Interviewer: The target is the DUF4258 domain-containing protein from Haploplasma axanthum: MTLDECIGNIKEYDLIYILRDKNEMVWRKYALLDDDRDEIIRGLSHGDYCYGPELNYDSNKGEVWIFKKYISKYNYEFYIKITMKDDKRKCIVISLH

The starting antibody Fv is: VH: EVQLQQSGPVLVKPGASVKISCKASGYTFTDYYMHWVRQSNGKSLEWIGRIYPKYGVTSYKHNFKDKASLTVDKSSSTAYMELHSLTSEDSAVYYCARLPRIYWGQGTTLTVSS VL: QAVVTQESALTTSPGETVTLTCRSSTGPLDDDNVVNWVQEKPDHLFTGLIAGIRNRVPGVPARFSGSLIGDKAALTITGAQTEDEAIYFCALGQKPSIVFGGGTKLTVL

A model of the two together, with the target as the first chain:
Amino acid sequence: MTLDECIGNIKEYDLIYILRDKNEMVWRKYALLDDDRDEIIRGLSHGDYCYGPELNYDSNKGEVWIFKKYISKYNYEFYIKITMKDDKRKCIVISLH
Amino acid sequence: EVQLQQSGPVLVKPGASVKISCKASGYTFTDYYMHWVRQSNGKSLEWIGRIYPKYGVTSYKHNFKDKASLTVDKSSSTAYMELHSLTSEDSAVYYCARLPRIYWGQGTTLTVSS
Amino acid sequence: QAVVTQESALTTSPGETVTLTCRSSTGPLDDDNVVNWVQEKPDHLFTGLIAGIRNRVPGVPARFSGSLIGDKAALTITGAQTEDEAIYFCALGQKPSIVFGGGTKLTVL
């Protein structure tokens, strides 16, 4: 999967968010509702790309992509780690914090 | 096998401009950011900027915004860095590098001397 | 902007285990950070060793490993060899930029 394909899939695939303490703490701090989280993820661009694809040692979920996105509304840079389930057309958001 | 082949060493006078090339092979050139880094006489490494070859999207470290210009030629899988208004402080070894896995070019030595 | 700090020099012997560390002035390094390790050998030969804190680059010997130790990133060489004498740089991803440490000169005697 290329960066272009990754970005395209982020816009098309179903977004599945992993419930983790780091994620939930940031979601509460900035009052991120479902639509707010989707807006952040769907809005990722090439300039937000940081690293990947790379092997994910934190889970058995294959390769991960890392993005960082500053959003002026929150005055905060979100760390975003995702993996793709192409066969199920799902974008797994491992990290949004 | 990923390879990044850079242009040869350059000796120029202060005030000149130079263009350093980085020819990529062993991967799809347009799929990855190309980064540029320099190493000065103190052995410190300094990031200059990056370019996404498919769209020409660039980012620069603040102090290099007026010093460096990054371009690509997609047909030859070659990245370029042009350096402007050179001074002796720009004398360094310049590298292209691809992420992920940090594949490095062999370096291009730039000497700016009167 | 971040300042990345490494030991300036370390000395080890063949067969010993040595650990190099990498600290950021912006705070603890953890899994929110992209940390790469790069080896410099004579005549400016740079080789990527570790990608994304822990991932050994293909072809890199198994004696090299990356980890987090406390608030620092670490490169461990388990059973150091004489050819491991080099300068080792920590590279922190600060999108869009990369911030390098000053490098650790490893001597193997």

Designer: All structures and outcomes here are computed predictions, untested by experiment.

Interviewer: The first design is L:Asn36Ser + L:Arg54Asp, with each chain numbered sequentially, H: and L: marking the binder's heavy and light chains, and target residues unprefixed. L:Asn36 grazes Tyr51, and L:Arg54 grazes Tyr57 and Asp58. Should I expect better or worse binding than at the start?

Designer: Neither, it's predicted to be about the same, so the start remains the running best. The serine still grazes Tyr51, and the aspartate rests against Tyr57. Elsewhere, L:Asp32 gains salt bridges with Arg20 and Lys81 and a backbone hydrogen bond to Tyr79, with no evident benefit.

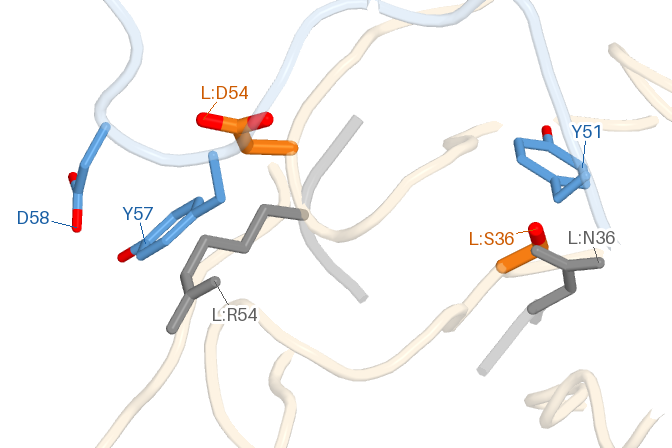
L:Asn36Ser + L:Arg54Asp, with old side chains in gray, new ones in orange, and target Tyr51, Tyr57 and Asp58 in blue. Dashes in these pictures mark polar contacts in a single prediction; a bond that most other predictions lack is treated as absent in the text.

Interviewer: L:Asp32, in CDR-L1, forms a salt bridge with Lys22 and lies against His97, hydrogen bonding to it. I claim L:Asp32Glu improves predicted binding. Agree or disagree?

Designer: Disagree; it's predicted to bind worse, and the aspartate stays. The variant can't be placed reliably on the target, so its contacts are unknown. Glutamate keeps the charge but adds a methylene, which suggests that reach matters at this basic patch.

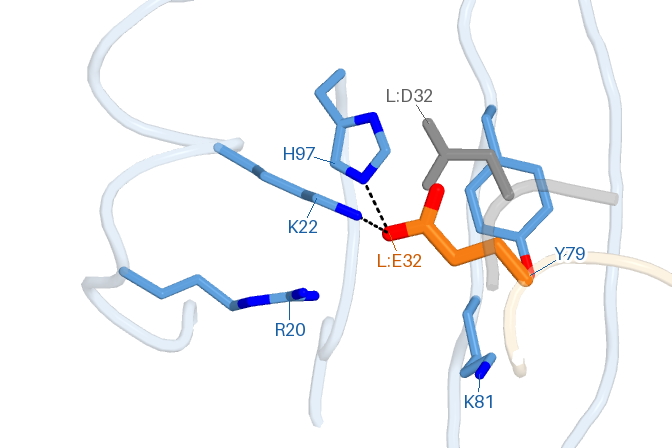
L:Asp32Glu beside target Arg20, Lys22, Tyr79, Lys81 and His97.

Interviewer: H:Ile102, in CDR-H3, has no consistent contact with the target. Is binding enhanced by H:Ile102Phe?

Designer: No, predicted binding is essentially unaltered, and the running best stands. The phenylalanine finds no lasting contact either, so the change of hydrophobic shape probably matters little to the target.

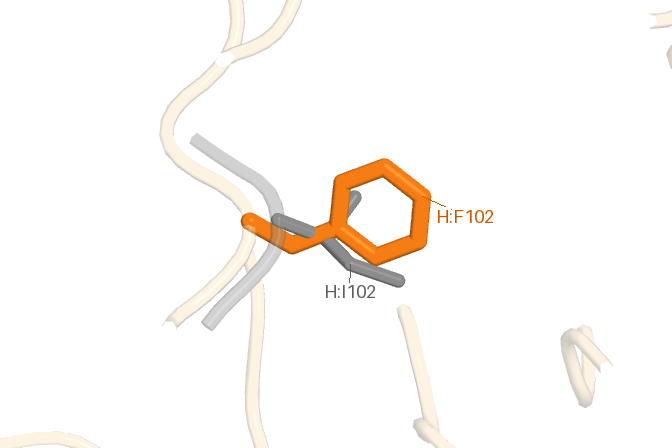
H:Ile102Phe, with no target residue near enough to draw.

Interviewer: L:Gln94Glu changes a CDR-L3 residue that also lacks a regular partner on the target. Keep or toss?

Designer: Keep; predicted binding improves, and this becomes the running best. The glutamate only brushes Lys68, so packing explains little. It is nearly the same size as glutamine but negatively charged, and attraction to that lysine is a plausible reason, since charges can interact without close contact.

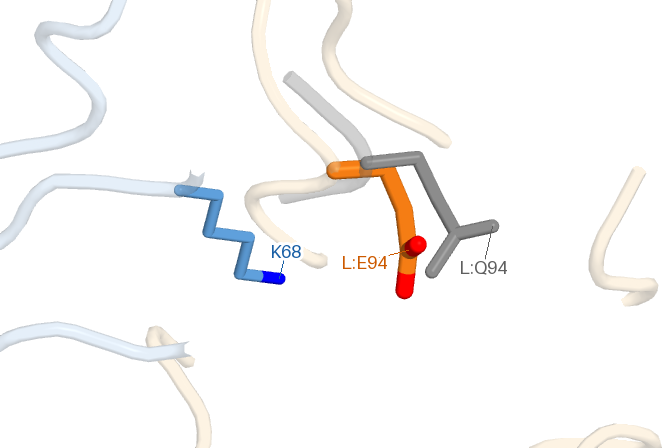
L:Gln94Glu beside target Lys68.

Interviewer: Next is H:Tyr52Gly + H:Leu99Ile. The CDR-H2 tyrosine sits against Leu3 and His46, and the CDR-H3 leucine against Tyr51. True or false: this design and the running best should bind about equally?

Designer: False; it's predicted to bind far worse, and neither edit is kept. No dependable bound arrangement emerges. Glycine removes an entire aromatic side chain and loosens the backbone, while isoleucine branches closer to the backbone than leucine and may fit Tyr51 differently. I suspect the lost ring, but the effects can't be separated.

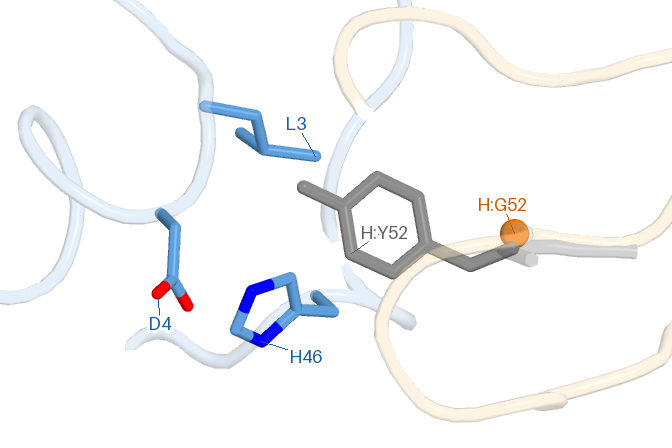
H:Tyr52Gly laid onto the earlier design's pose, with target Leu3, Asp4 and His46.

Interviewer: I'm deciding whether to order H:Tyr33Trp + L:Asn36His. H:Tyr33, in CDR-H1, hydrogen bonds to the His46 backbone and leans on Tyr49. In the running best, L:Asn36 in CDR-L1 touches Tyr51 and hydrogen bonds to it. Better or worse?

Designer: Better; modelled binding improves, and both edits join the running best. The tryptophan lies against His46 and Tyr49, and the histidine against Tyr51. Both positions lose their hydrogen bonds, so broader ring contact may more than repay that loss. This design alone can't say which edit is responsible.

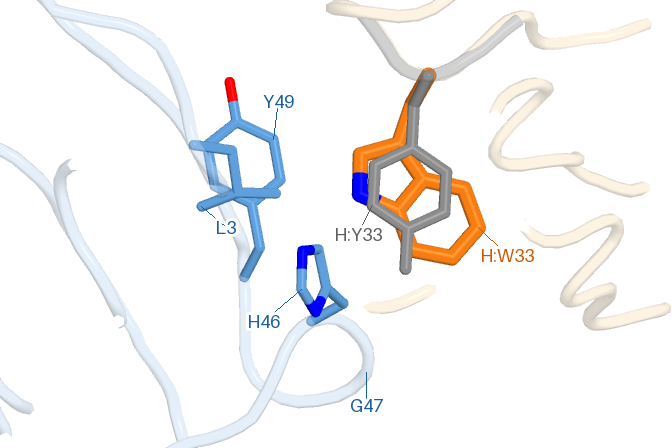
H:Tyr33Trp among target Leu3, His46, Gly47 and Tyr49.

Interviewer: In CDR-H2, H:Arg50 hydrogen bonds to the backbone of Gly47 and Tyr49. H:Tyr55 hydrogen bonds to Asp4 and rests against it and His46. Suppose I say H:Arg50Leu + H:Tyr55Arg should beat the running best. Do you agree?

Designer: I disagree; computed binding is far worse, with no trustworthy placement on the target, and both edits are dropped. Leucine's side chain can't donate the hydrogen bonds that arginine does. Arginine at H:55 could in principle pair with Asp4, but it gives up the ring against His46. Either change could be the cause.

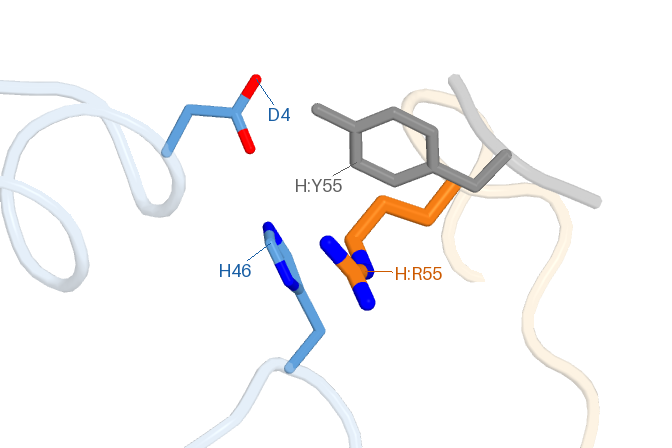
H:Tyr55Arg laid onto the earlier design's pose, with target Asp4 and His46.

Interviewer: H:Tyr55Arg + H:Arg101Glu replaces that same tyrosine by Asp4 and His46, along with a CDR-H3 arginine whose backbone hydrogen bonds to Tyr51. Does this pair enhance binding?

Designer: No, predicted binding is greatly diminished, so the running best holds. Again the complex is too uncertain to read contacts from. Both designs carrying H:Tyr55Arg fare badly, which casts suspicion on it, but it never appears alone, and reversing the charge at H:101 could do its own damage.

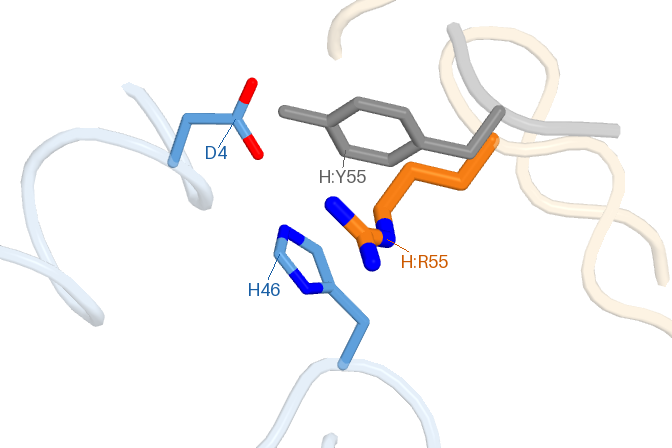
H:Tyr55Arg beside target Asp4 and His46.

Interviewer: L:Val34, in CDR-L1, nestles against Tyr51 and Ile66. L:Val34Ala: keep or toss?

Designer: Toss; predicted binding worsens. Alanine still meets Tyr51 but no longer reaches Ile66, so valine's methyl groups probably fill a hydrophobic space there. L:Asp32 gains a backbone hydrogen bond to Tyr79 and a salt bridge with Lys81, which apparently don't compensate.

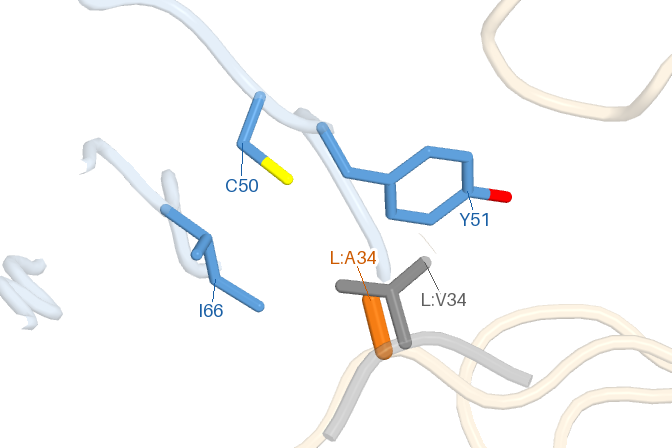
L:Val34Ala with target Cys50, Tyr51 and Ile66.

Interviewer: Now take H:Ile102Phe + L:Gly93Leu. The isoleucine has no stable target contact, and the CDR-L3 glycine hydrogen bonds through its backbone to Lys68. I expect binding about equal to the running best. True or false?

Designer: False; it's predicted to bind better, and both edits carry forward. The leucine keeps that backbone bond and adds packing against Tyr51, while the phenylalanine remains unengaged. Since H:Ile102Phe alone made little difference earlier, the likely source is leucine covering more of the target's ring. The gain comes despite losing the H:Arg101 bond to Tyr51 and the contacts of H:Pro100 with Gly52 and L:Arg54 with Tyr57.

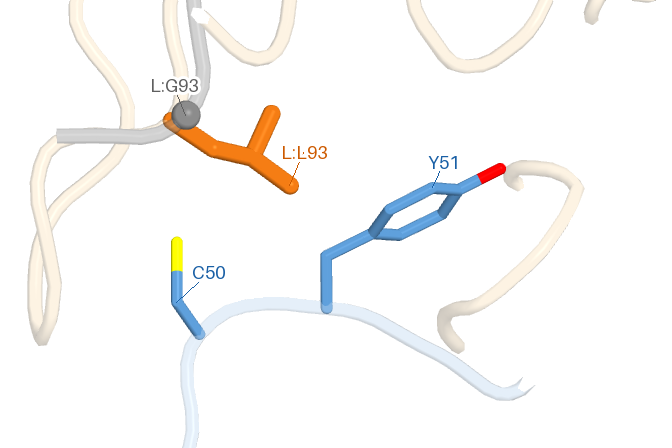
L:Gly93Leu beside target Cys50 and Tyr51.

Interviewer: H:Pro100, in CDR-H3, also presses on Tyr51. If I order H:Pro100Lys, should I expect better or worse binding?

Designer: Worse; computed binding drops, and the proline stays. The lysine lies against Pro53 instead of Tyr51, and L:Arg54 regains its contact with Tyr57. Proline's compact, rigid ring probably suits both the aromatic surface and the loop's shape better than a long, flexible side chain does.

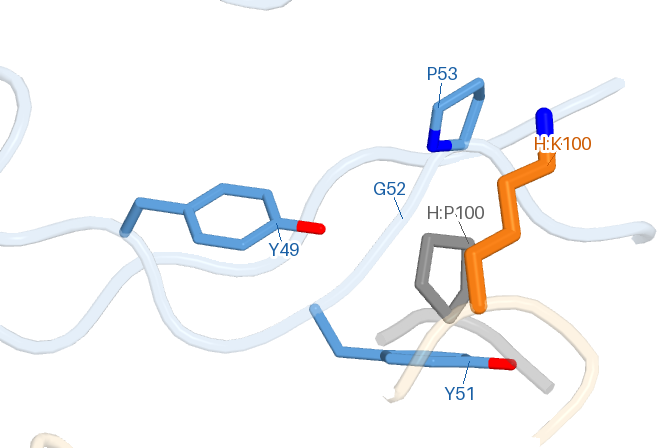
H:Pro100Lys with target Tyr49, Tyr51, Gly52 and Pro53.

Interviewer: L:Asp31, in CDR-L1, only skims Tyr79 and Lys81. My claim is that L:Asp31Glu improves predicted binding. Agree or disagree?

Designer: Disagree; the prediction is about equal, and the edit isn't adopted. Glutamate skims the same residues. This loosely engaged position seems to have room for the extra length that its closely engaged neighbour L:32 doesn't tolerate.

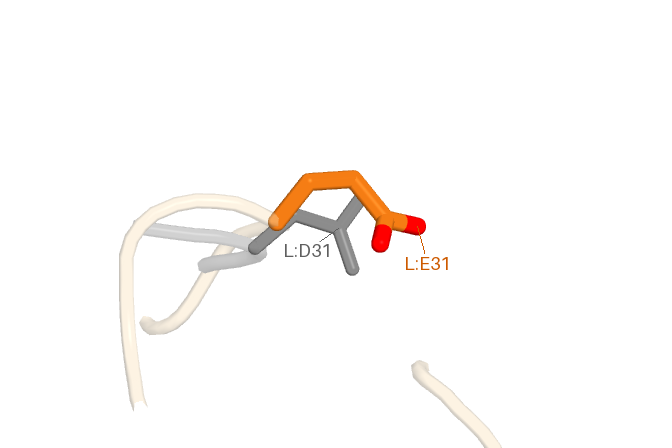
L:Asp31Glu, with no target residue close enough to be shown.

Interviewer: H:Phe102Leu + L:His36Asn swaps a phenylalanine with no settled target contact and returns the histidine against Tyr51 to asparagine. Is binding enhanced?

Designer: No, modelled binding is essentially unchanged, so the running best keeps its residues. The leucine makes no lasting contact, and the asparagine still meets Tyr51. H:Leu99 against Tyr51, H:Pro100 against Gly52 and the H:Arg101 backbone bond to Tyr51 all reappear. The histidine looks dispensable, hinting that H:Tyr33Trp mattered more in their shared gain, though no design isolates it.

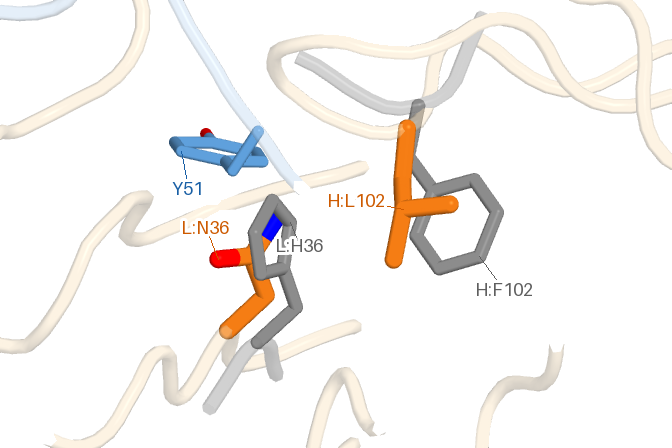
H:Phe102Leu + L:His36Asn, with target Tyr51.

Interviewer: H:Val57, in CDR-H2, makes no sustained contact with the target. Do I keep or toss H:Val57Leu?

Designer: Keep; binding is predicted to improve, making this the running best. The leucine reaches His46, joining H:Trp33, H:Tyr52 and H:Tyr55 around it. The longer side chain probably closes a gap that valine can't span.

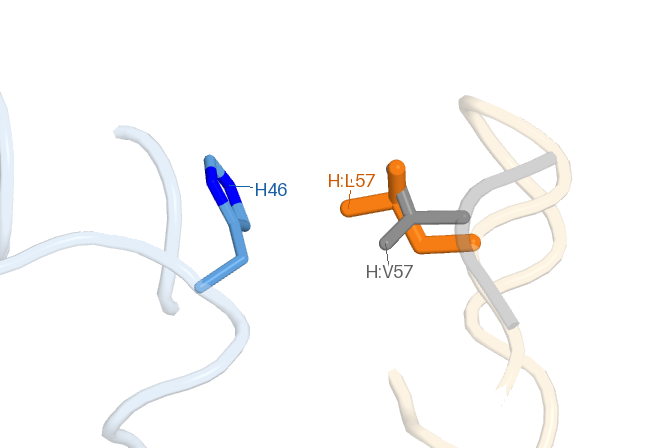
H:Val57Leu beside target His46.

Interviewer: H:Pro100Leu + L:His36Leu replaces residues that both rest on Tyr51. True or false: predicted binding stays about equal?

Designer: False; predicted binding is worse, and both edits are discarded. H:Leu100 still sits against Tyr51, but L:Leu36 hardly reaches it, while L:Leu93 gains contact with Cys50. Losing proline's rigidity would fit the lysine result too, although the looser contact at L:36 could also be responsible.

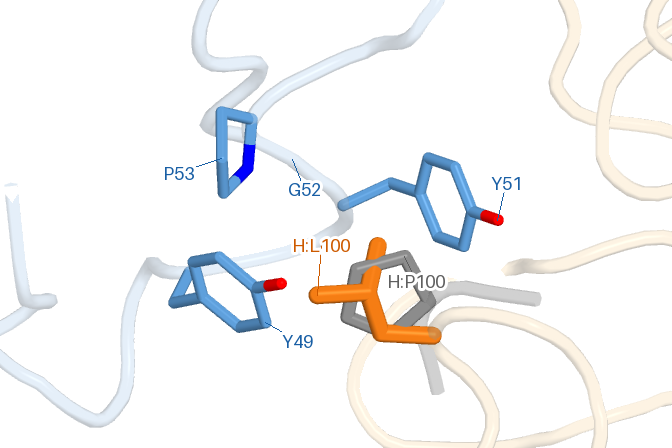
H:Pro100Leu with target Tyr49, Tyr51, Gly52 and Pro53.

Interviewer: In the running best, H:Arg101 lies against Leu55. I'm considering ordering H:Arg101Lys. Better or worse?

Designer: Neither, it's expected to bind about the same, and the arginine stays. Lysine keeps the positive charge but has no persistent target contact, which suggests that this touch on Leu55 contributes little.

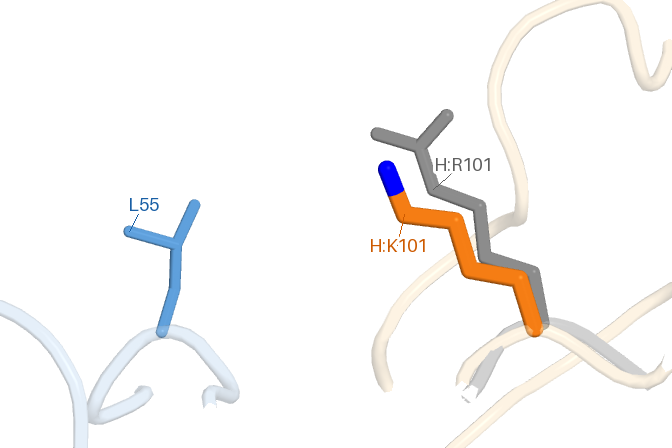
H:Arg101Lys beside target Leu55.

Interviewer: Which design is best overall?

Designer: The one carrying H:Tyr33Trp + H:Val57Leu + H:Ile102Phe + L:Asn36His + L:Gly93Leu + L:Gln94Glu. It's predicted to bind far better than the start, with a confidently modelled interface. Its sequence is: VH: EVQLQQSGPVLVKPGASVKISCKASGYTFTDYWMHWVRQSNGKSLEWIGRIYPKYGLTSYKHNFKDKASLTVDKSSSTAYMELHSLTSEDSAVYYCARLPRFYWGQGTTLTVSS VL: QAVVTQESALTTSPGETVTLTCRSSTGPLDDDNVVHWVQEKPDHLFTGLIAGIRNRVPGVPARFSGSLIGDKAALTITGAQTEDEAIYFCALLEKPSIVFGGGTKLTVL

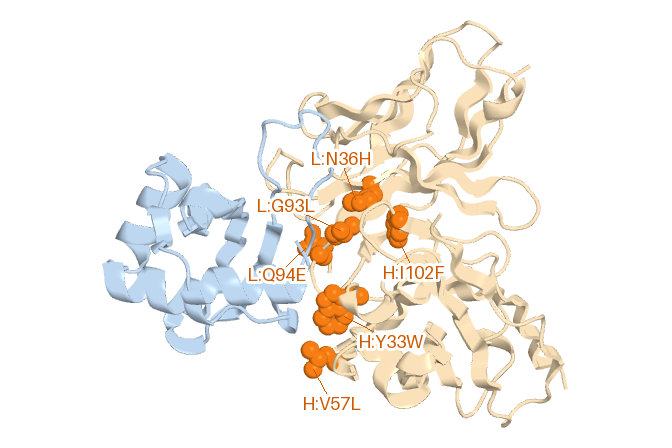
The whole final complex, with the target in pale blue, the binder in pale orange, and side chains that differ from the start as orange spheres.

Interviewer: So what does this target want from a binder?

Designer: The predictions favor close packing around target His46 and Tyr51. Around His46, that means aromatic rings at H:33, H:52 and H:55, and leucine at H:57. Around Tyr51, it means proline at H:100, leucine at L:93, histidine or asparagine at L:36, and valine at L:34, which also reaches Ile66.

They also favor acidic side chains facing the target's lysines: the short aspartate at L:32 by Lys22, and glutamate at L:94 near Lys68. The best model retains H:Arg50 bonding to the target backbone, along with contacts that no edit tests, including H:Lys54 with Asp4, L:Asp30 with Lys22, L:Asn55 with Glu54, and L:Lys95 with Asp48, Cys50 and Lys68. Conservative swaps at L:31, H:101 and H:102 appear to matter little.

The predictions argue against lengthening L:Asp32, shrinking L:Val34 or replacing H:Pro100. The largest predicted losses all come from paired edits that remove a CDR-H2 tyrosine, so the safer course is to preserve those rings and add packing beside them.